# Mutating a nanobody against a KEOPS complex subunit

Target, a KEOPS complex subunit from Candidatus Thermoplasmatota (possibly a single domain): MRSAVIEIEFEERKDLDIIFRSVKPEVEKEIPKTKVSIEKIDNKMMILRIESKDTSSLRAACNSFLRWIETARSVKEVIEVEDN

Starting nanobody, numbered sequentially rather than by an antibody scheme: QVQLVESGGGSVQAGGSLRLSCAASGNVNILLSMGWFRQGPGKEREGVASIKLSDGSTYYTDSVKGRFTISQDNAKNTIYLQMNSLKPEDTAMYFCAGGRIWSSGTVDEDDYDYWGRGTQVTVSS

A model of the two together, with the target as the first chain:
């Protein structure tokens, strides 16, 4: 059994909410050999825990979640910049 | 897939006590959290209490603090809600919920994706 922890700290609650809503559907999927859970702490931190039976499954799950997190963050930045 | 079954509801006089149980079955290993919600007559469903199964951390909504206690028996995959000093306003359908998300400081319905059918609690004056 292999595991990874992804911790994300936010300056504002609204940023946490945006990222959380992007990853929640992926956490709710049933992924073979893999368990995923999320903690939301003090409106400032999100902790994603991933457990897989083997390294290749863990790497795939971690990469998938990191890609979703980056995509959601990029969309938010474009919206804020265009408010000029 | 997880199934949740509540039991222990009933009618009681104000000031009385009840203990609710919720047994989880199926793929219970995926659960990080469980909790209790309630829906009173003409009201929206509200969070009551929650527990993080991995370390036993709990949270209670203000209206039940000091009167209700959530607890777990990991060997039976069961959580409990001990309800003391019951008031007529505690009258509601009580739902057990389970999920893969834990939020500190709140009992948020959006954290839960498995739900029981509910058990009725009626508190008469």
């Amino acid at each position: 059994m292999r595991s990874a922890v992804i911790e994300i700290e936010f300056e504002e609650r609204k940023d946490l909410d945006i990222i959380f809503r992007s990853v929640k559907p992926e956490v709710e999927k049933e992924i073979p050999k893999t368990k995923v859970s999320i903690e939301k702490i003090d409106n400032k931190m999100m902790i994603l825990r991933i457990e897989s039976k083997d390294t290749s499954s863990l790497r795939a799950a971690c990469n998938s979640f990191l890609r979703w997190i980056e995509t959601a963050r990029s969309v938010k930045e474009v919206i804020e910049v265009e408010d000029n | 897939q997880v199934q949740l079954v509540e039991s222990g509801g009933g009618s009681v006089q104000a000031g009385g006590s009840l203990r609710l149980s919720c047994a989880a079955s199926g793929n219970v290993n995926i659960l990080l959290s469980m909790g209790w919600f309630r829906q009173g007559p003409g009201k929206e469903r509200e969070g009551v209490a929650s527990i993080k199964l991995s370390d036993g951390s709990t949270y209670y909504t203000d209206s039940v603090k000091g009167r209700f206690t959530i607890s777990q028996d990991n060997a039976k995959n069961t959580i409990y809600l001990q309800m003391n000093s019951l008031k007529p306003e505690d009258t509601a359908m009580y739902f057990c919920a389970g999920g893969r998300i834990w939020s500190s400081g709140t009992v948020d319905e959006d954290d839960y994706d498995y739900w029981g059918r509910g058990t009725q609690v009626t508190v008469s004056s």

All structures and binding outcomes here are predictions, with no affinity measurements behind them.

## Mutant 1: R100K

Computed binding went up with R100K in the binder's CDR3. The arginine had rested against target V27 and E28 and hydrogen-bonded to their backbones. Lysine bonded instead to the backbones of V27 and K29, where a helix gives way to a loop, and kept both the V27 packing and the main-chain bond to target I38. Its compact charged tip may have fitted the carbonyls there better. This mutant became the parent.

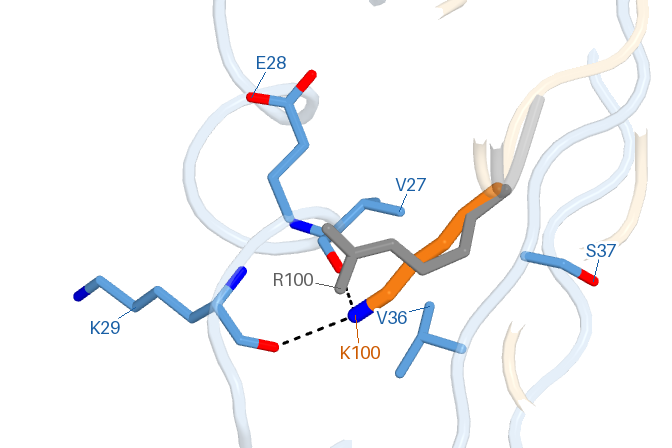
R100K beside target V27, E28, K29, V36 and S37, with the old side chain gray, the new one orange and target residues blue. Each close-up shows one of several predicted models, with close polar atoms joined by dashes; a bond that most other predictions lack is treated as absent in the text.

## Mutant 2: K52R

K52R, in CDR2, was strongly disfavored by the calculation. In the parent, K52 lay against target strand residue E39 and formed a salt bridge with it. With arginine, the complex could not be modelled reliably. Positive charge alone was evidently insufficient, and the larger guanidinium group may have had the wrong reach or shape. K52 was retained.

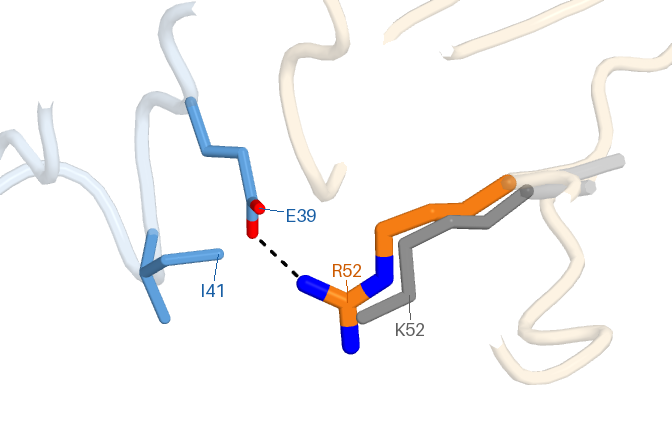
K52R with target E39 and I41.

## Mutant 3: S104A

The CDR3 mutant S104A was far inferior by the score. Serine had made a main-chain hydrogen bond with target K40 and further bonds to the backbone and side chain of D42. The alanine mutant gave no dependable structure. Loss of the hydroxyl beside this polar target loop was a plausible cause, and the mutation was dropped.

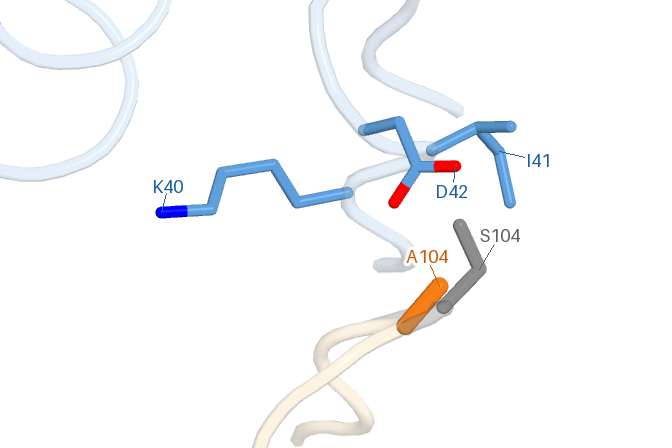
S104A with target K40, I41 and D42.

## Mutant 4: K100N

K100N in CDR3 lowered computed binding. Asparagine preserved the bonds to the backbones of target V27 and I38, but exchanged the K29 backbone bond for one to V36 and leaned on S37 instead of V27. A short, neutral amide probably served the end of the helix less well than a long, positive side chain. The parent kept its lysine.

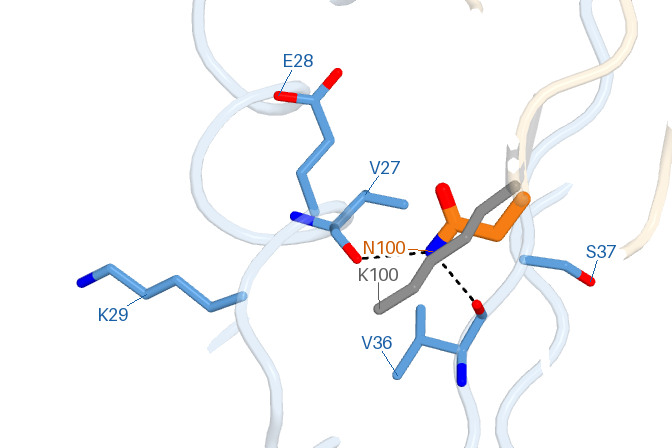
K100N among target V27, E28, K29, V36 and S37.

## Mutant 5: N29E

With N29E in CDR1, computed binding stayed about level. The backbone of binder N29 had hydrogen-bonded to target K35, whereas glutamate only grazed that residue. An acid near a lysine can form a salt bridge, but none appeared in the model. The mutation was not adopted.

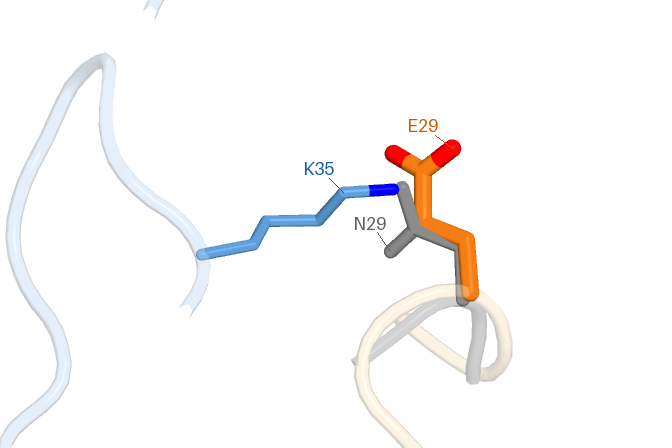
N29E next to target K35.

## Mutant 6: L32W

Computed binding fell sharply with the CDR1 mutation L32W. Leucine had sat against S37 on the target strand, and the tryptophan mutant could not be placed on the target with any certainty. The indole ring may have been too bulky for the space over this small residue. The parent was unchanged.

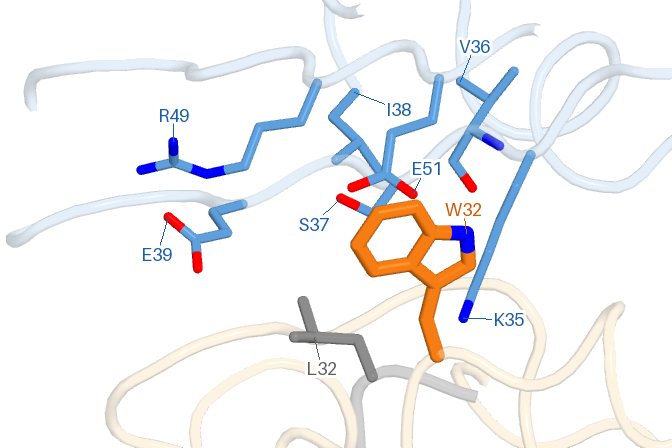
L32W with target K35 through E39, R49 and E51.

## Mutant 7: D108L

The calculation neither favored nor disfavored D108L in CDR3. Aspartate had no persistent contact with the target, and leucine merely brushed target K40. Exchanging a charge for a medium-sized hydrophobic group seemed to matter little at this peripheral site, so D108 stayed.

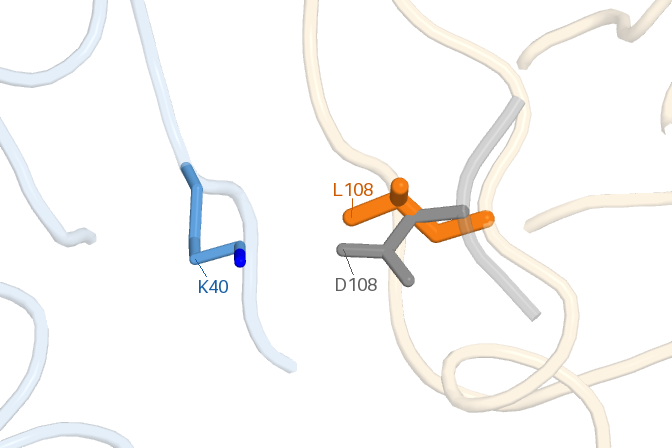
D108L near target K40.

## Mutant 8: S103A

S103A, in CDR3, proved far inferior to the parent by the score. Serine had lain against target K40, and no trustworthy complex emerged with alanine. That contact alone did not explain so large a loss. The hydroxyl may have helped shape the loop between binder W102 and S104, both of which bonded to the target backbone. The mutant was discarded.

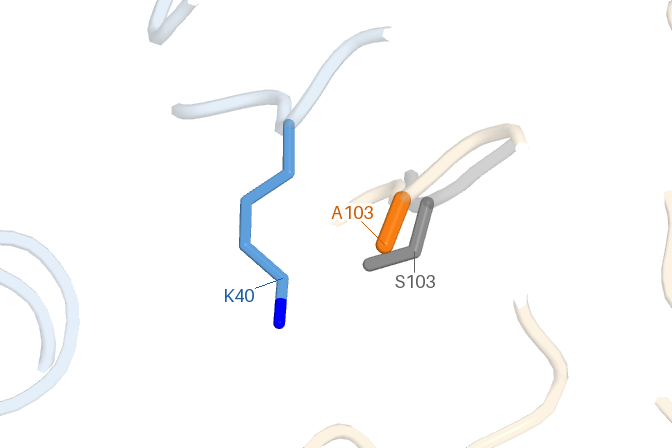
S103A beside target K40.

## Mutant 9: D108W

The calculation heavily disfavored D108W in CDR3. Although the aspartate had no lasting target partner, tryptophan left the binding mode unresolved. Since leucine had been tolerated, loss of the charge was an unlikely cause. The large ring might instead have crowded the interface or disturbed the loop. D108 was again kept.

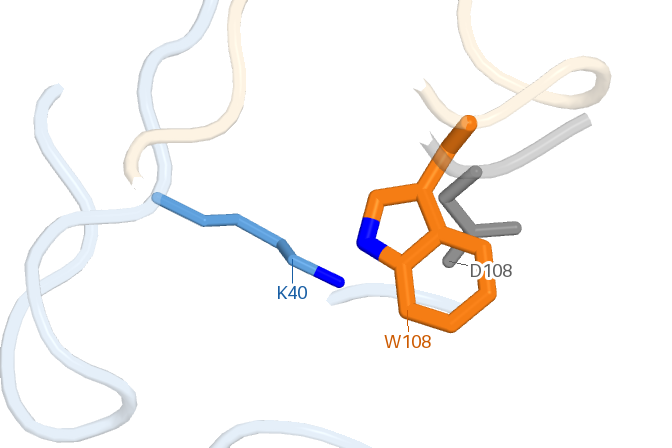
D108W near target K40.

## Mutant 10: S104M

Computed binding went down with S104M in CDR3. Methionine held the main-chain bond to target K40 and settled against I41, but both bonds to D42 disappeared. The new hydrophobic contact may have partly offset the missing hydroxyl, which would fit a milder loss than with alanine. Serine remained in the parent.

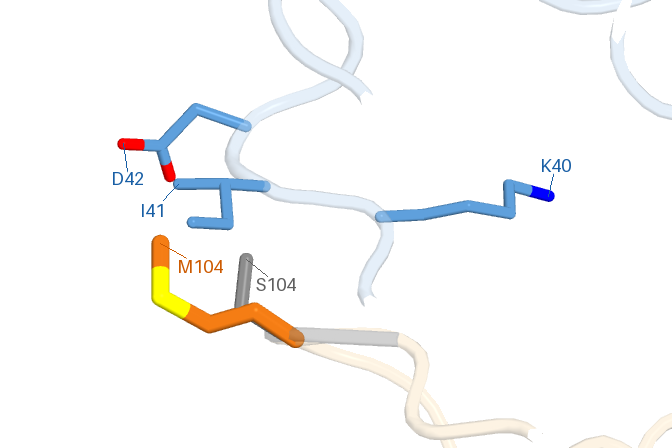
S104M with target K40, I41 and D42.

## Mutant 11: L32I

The CDR1 mutant L32I was about equal to the parent by the score. Isoleucine met target S37 just as leucine had. The two are aliphatic isomers, and this contact appeared indifferent to where the side chain branched. The mutation was not carried forward.

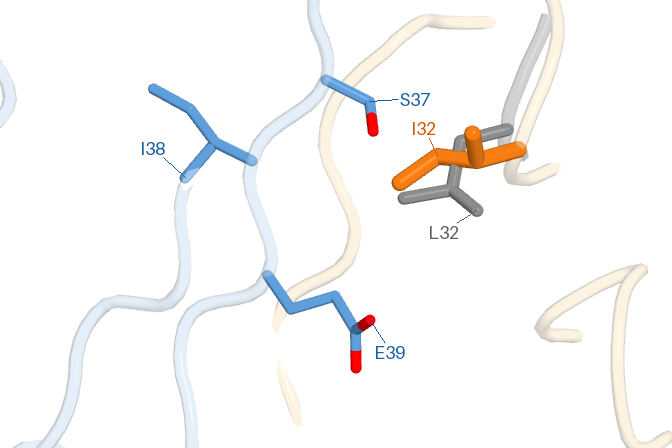
L32I with target S37, I38 and E39.

## Mutant 12: K52H

K52H in CDR2 was disfavored by the calculation. A hydrogen bond from histidine to target E39 replaced the lysine's salt bridge and packing. Elsewhere, binder D111 gained a salt bridge with target K24, and binder S104 lost its bond to the side chain of target D42. Histidine, shorter and mostly neutral, was probably a poorer partner for the glutamate, and the parent stood.

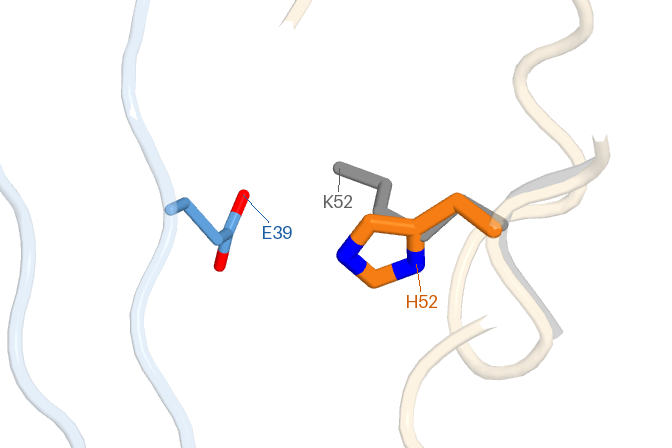
K52H beside target E39.

## Mutant 13: K52V

A steep drop in computed binding followed K52V in CDR2. Valine had neither the charge nor the length to reproduce the salt bridge with target E39, and no credible arrangement of the complex was found. Together with the arginine and histidine results, this suggested that the site depended on both the charge and the shape of lysine, which was kept.

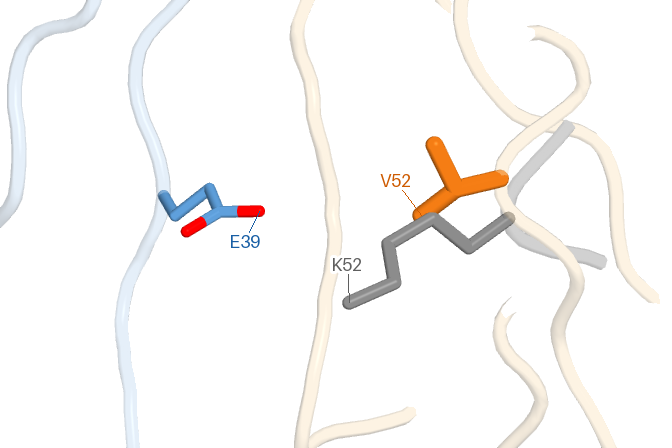
K52V beside target E39.

## Mutant 14: W102N

By the score, the CDR3 mutant W102N was greatly inferior. W102 had paired with target I38 and K40 through main-chain hydrogen bonds, as neighboring strands do, whereas the mutant's placement was uncertain. Asparagine has the same backbone groups, so those bonds did not account for the result. The indole may have supported the loop conformation needed for pairing. Tryptophan stayed.

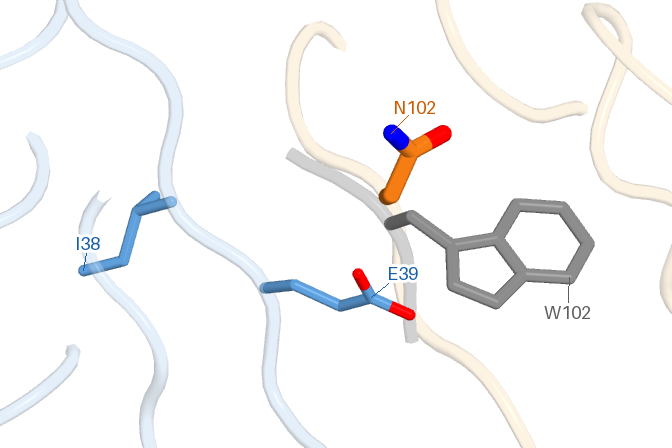
W102N with target I38 and E39.

## Mutant 15: S103T

The calculation favored S103T in CDR3. Threonine lay against target K40 as serine had, while neighboring binder S104 lost its bond to the side chain of target D42. These contacts offered no clear reason for the gain. Unlike alanine, threonine keeps a hydroxyl, and its β-branching suits an extended backbone, so it may have steadied the strand pairing. The new parent carried R100K and S103T.

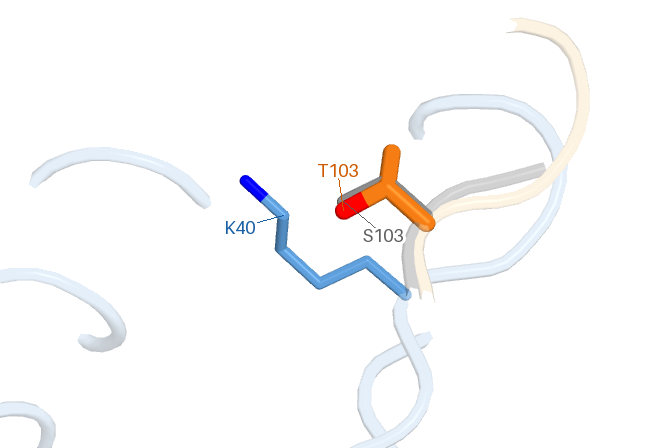
S103T beside target K40.

## Mutant 16: L32I

Repeated on the T103 parent, L32I in CDR1 left computed binding essentially unchanged. Either side chain rested on target S37. Binder K100 picked up a contact with target E28, but this brought no evident benefit, and L32 was retained.

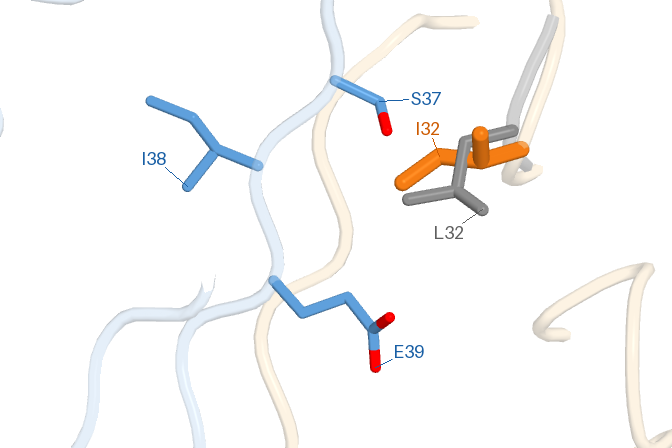
L32I alongside target S37, I38 and E39.

## Mutant 17: Y114H

Y114H, at the end of CDR3, was superior by the score. Tyrosine had made only glancing contact with target E30, and histidine had no consistent target partner. A backbone hydrogen bond from binder D110 to target K24 also disappeared. The contacts did not explain the improvement, though a smaller ring might have let the base of the loop settle differently. The mutation was kept.

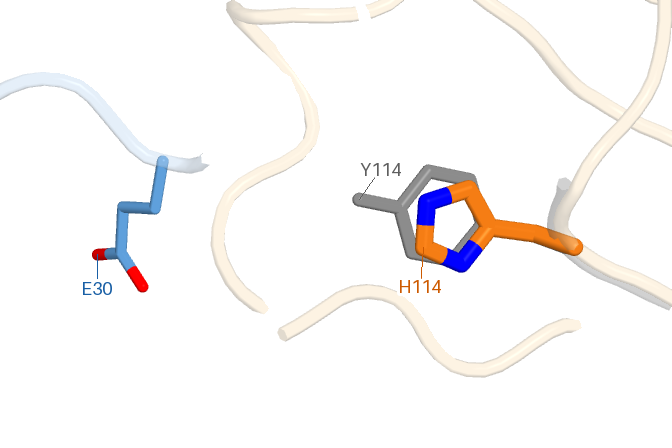
Y114H near target E30.

## The final design

The best design combined R100K, S103T and Y114H. It was far superior to the starting nanobody by the score, and its interface was predicted with confidence.

Final sequence: QVQLVESGGGSVQAGGSLRLSCAASGNVNILLSMGWFRQGPGKEREGVASIKLSDGSTYYTDSVKGRFTISQDNAKNTIYLQMNSLKPEDTAMYFCAGGKIWTSGTVDEDDYDHWGRGTQVTVSS

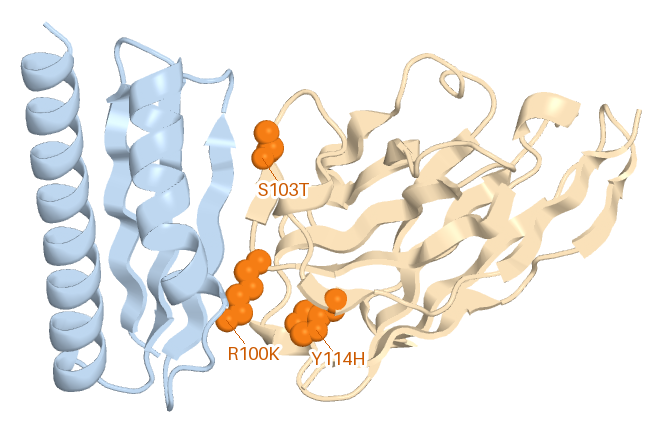
The whole final complex, with the target pale blue, the binder pale orange and side chains that differ from the start as orange spheres.

## What the predictions favored against this target

The modelled interface centered on CDR3, where binder K100, W102 and S104 paired their backbones with target I38 and K40. Binder I101, never mutated, nestled against target F20, K24 and I38. The calculation preferred lysine at binder position 100, reaching the backbone at the end of the target helix. It also preferred tryptophan to asparagine at 102, and small hydroxyl-bearing residues next to it: threonine at 103 and serine at 104. Histidine was favored over tyrosine at 114 without a lasting contact.

Outside CDR3, the predictions favored lysine at binder position 52, opposite target E39, and a medium-sized aliphatic residue at 32, where leucine and isoleucine served about equally against target S37.

They argued against tryptophan at binder positions 32 and 108, asparagine at 100 and 102, loss of the hydroxyl at 103 or 104, and every replacement tried for K52, including arginine.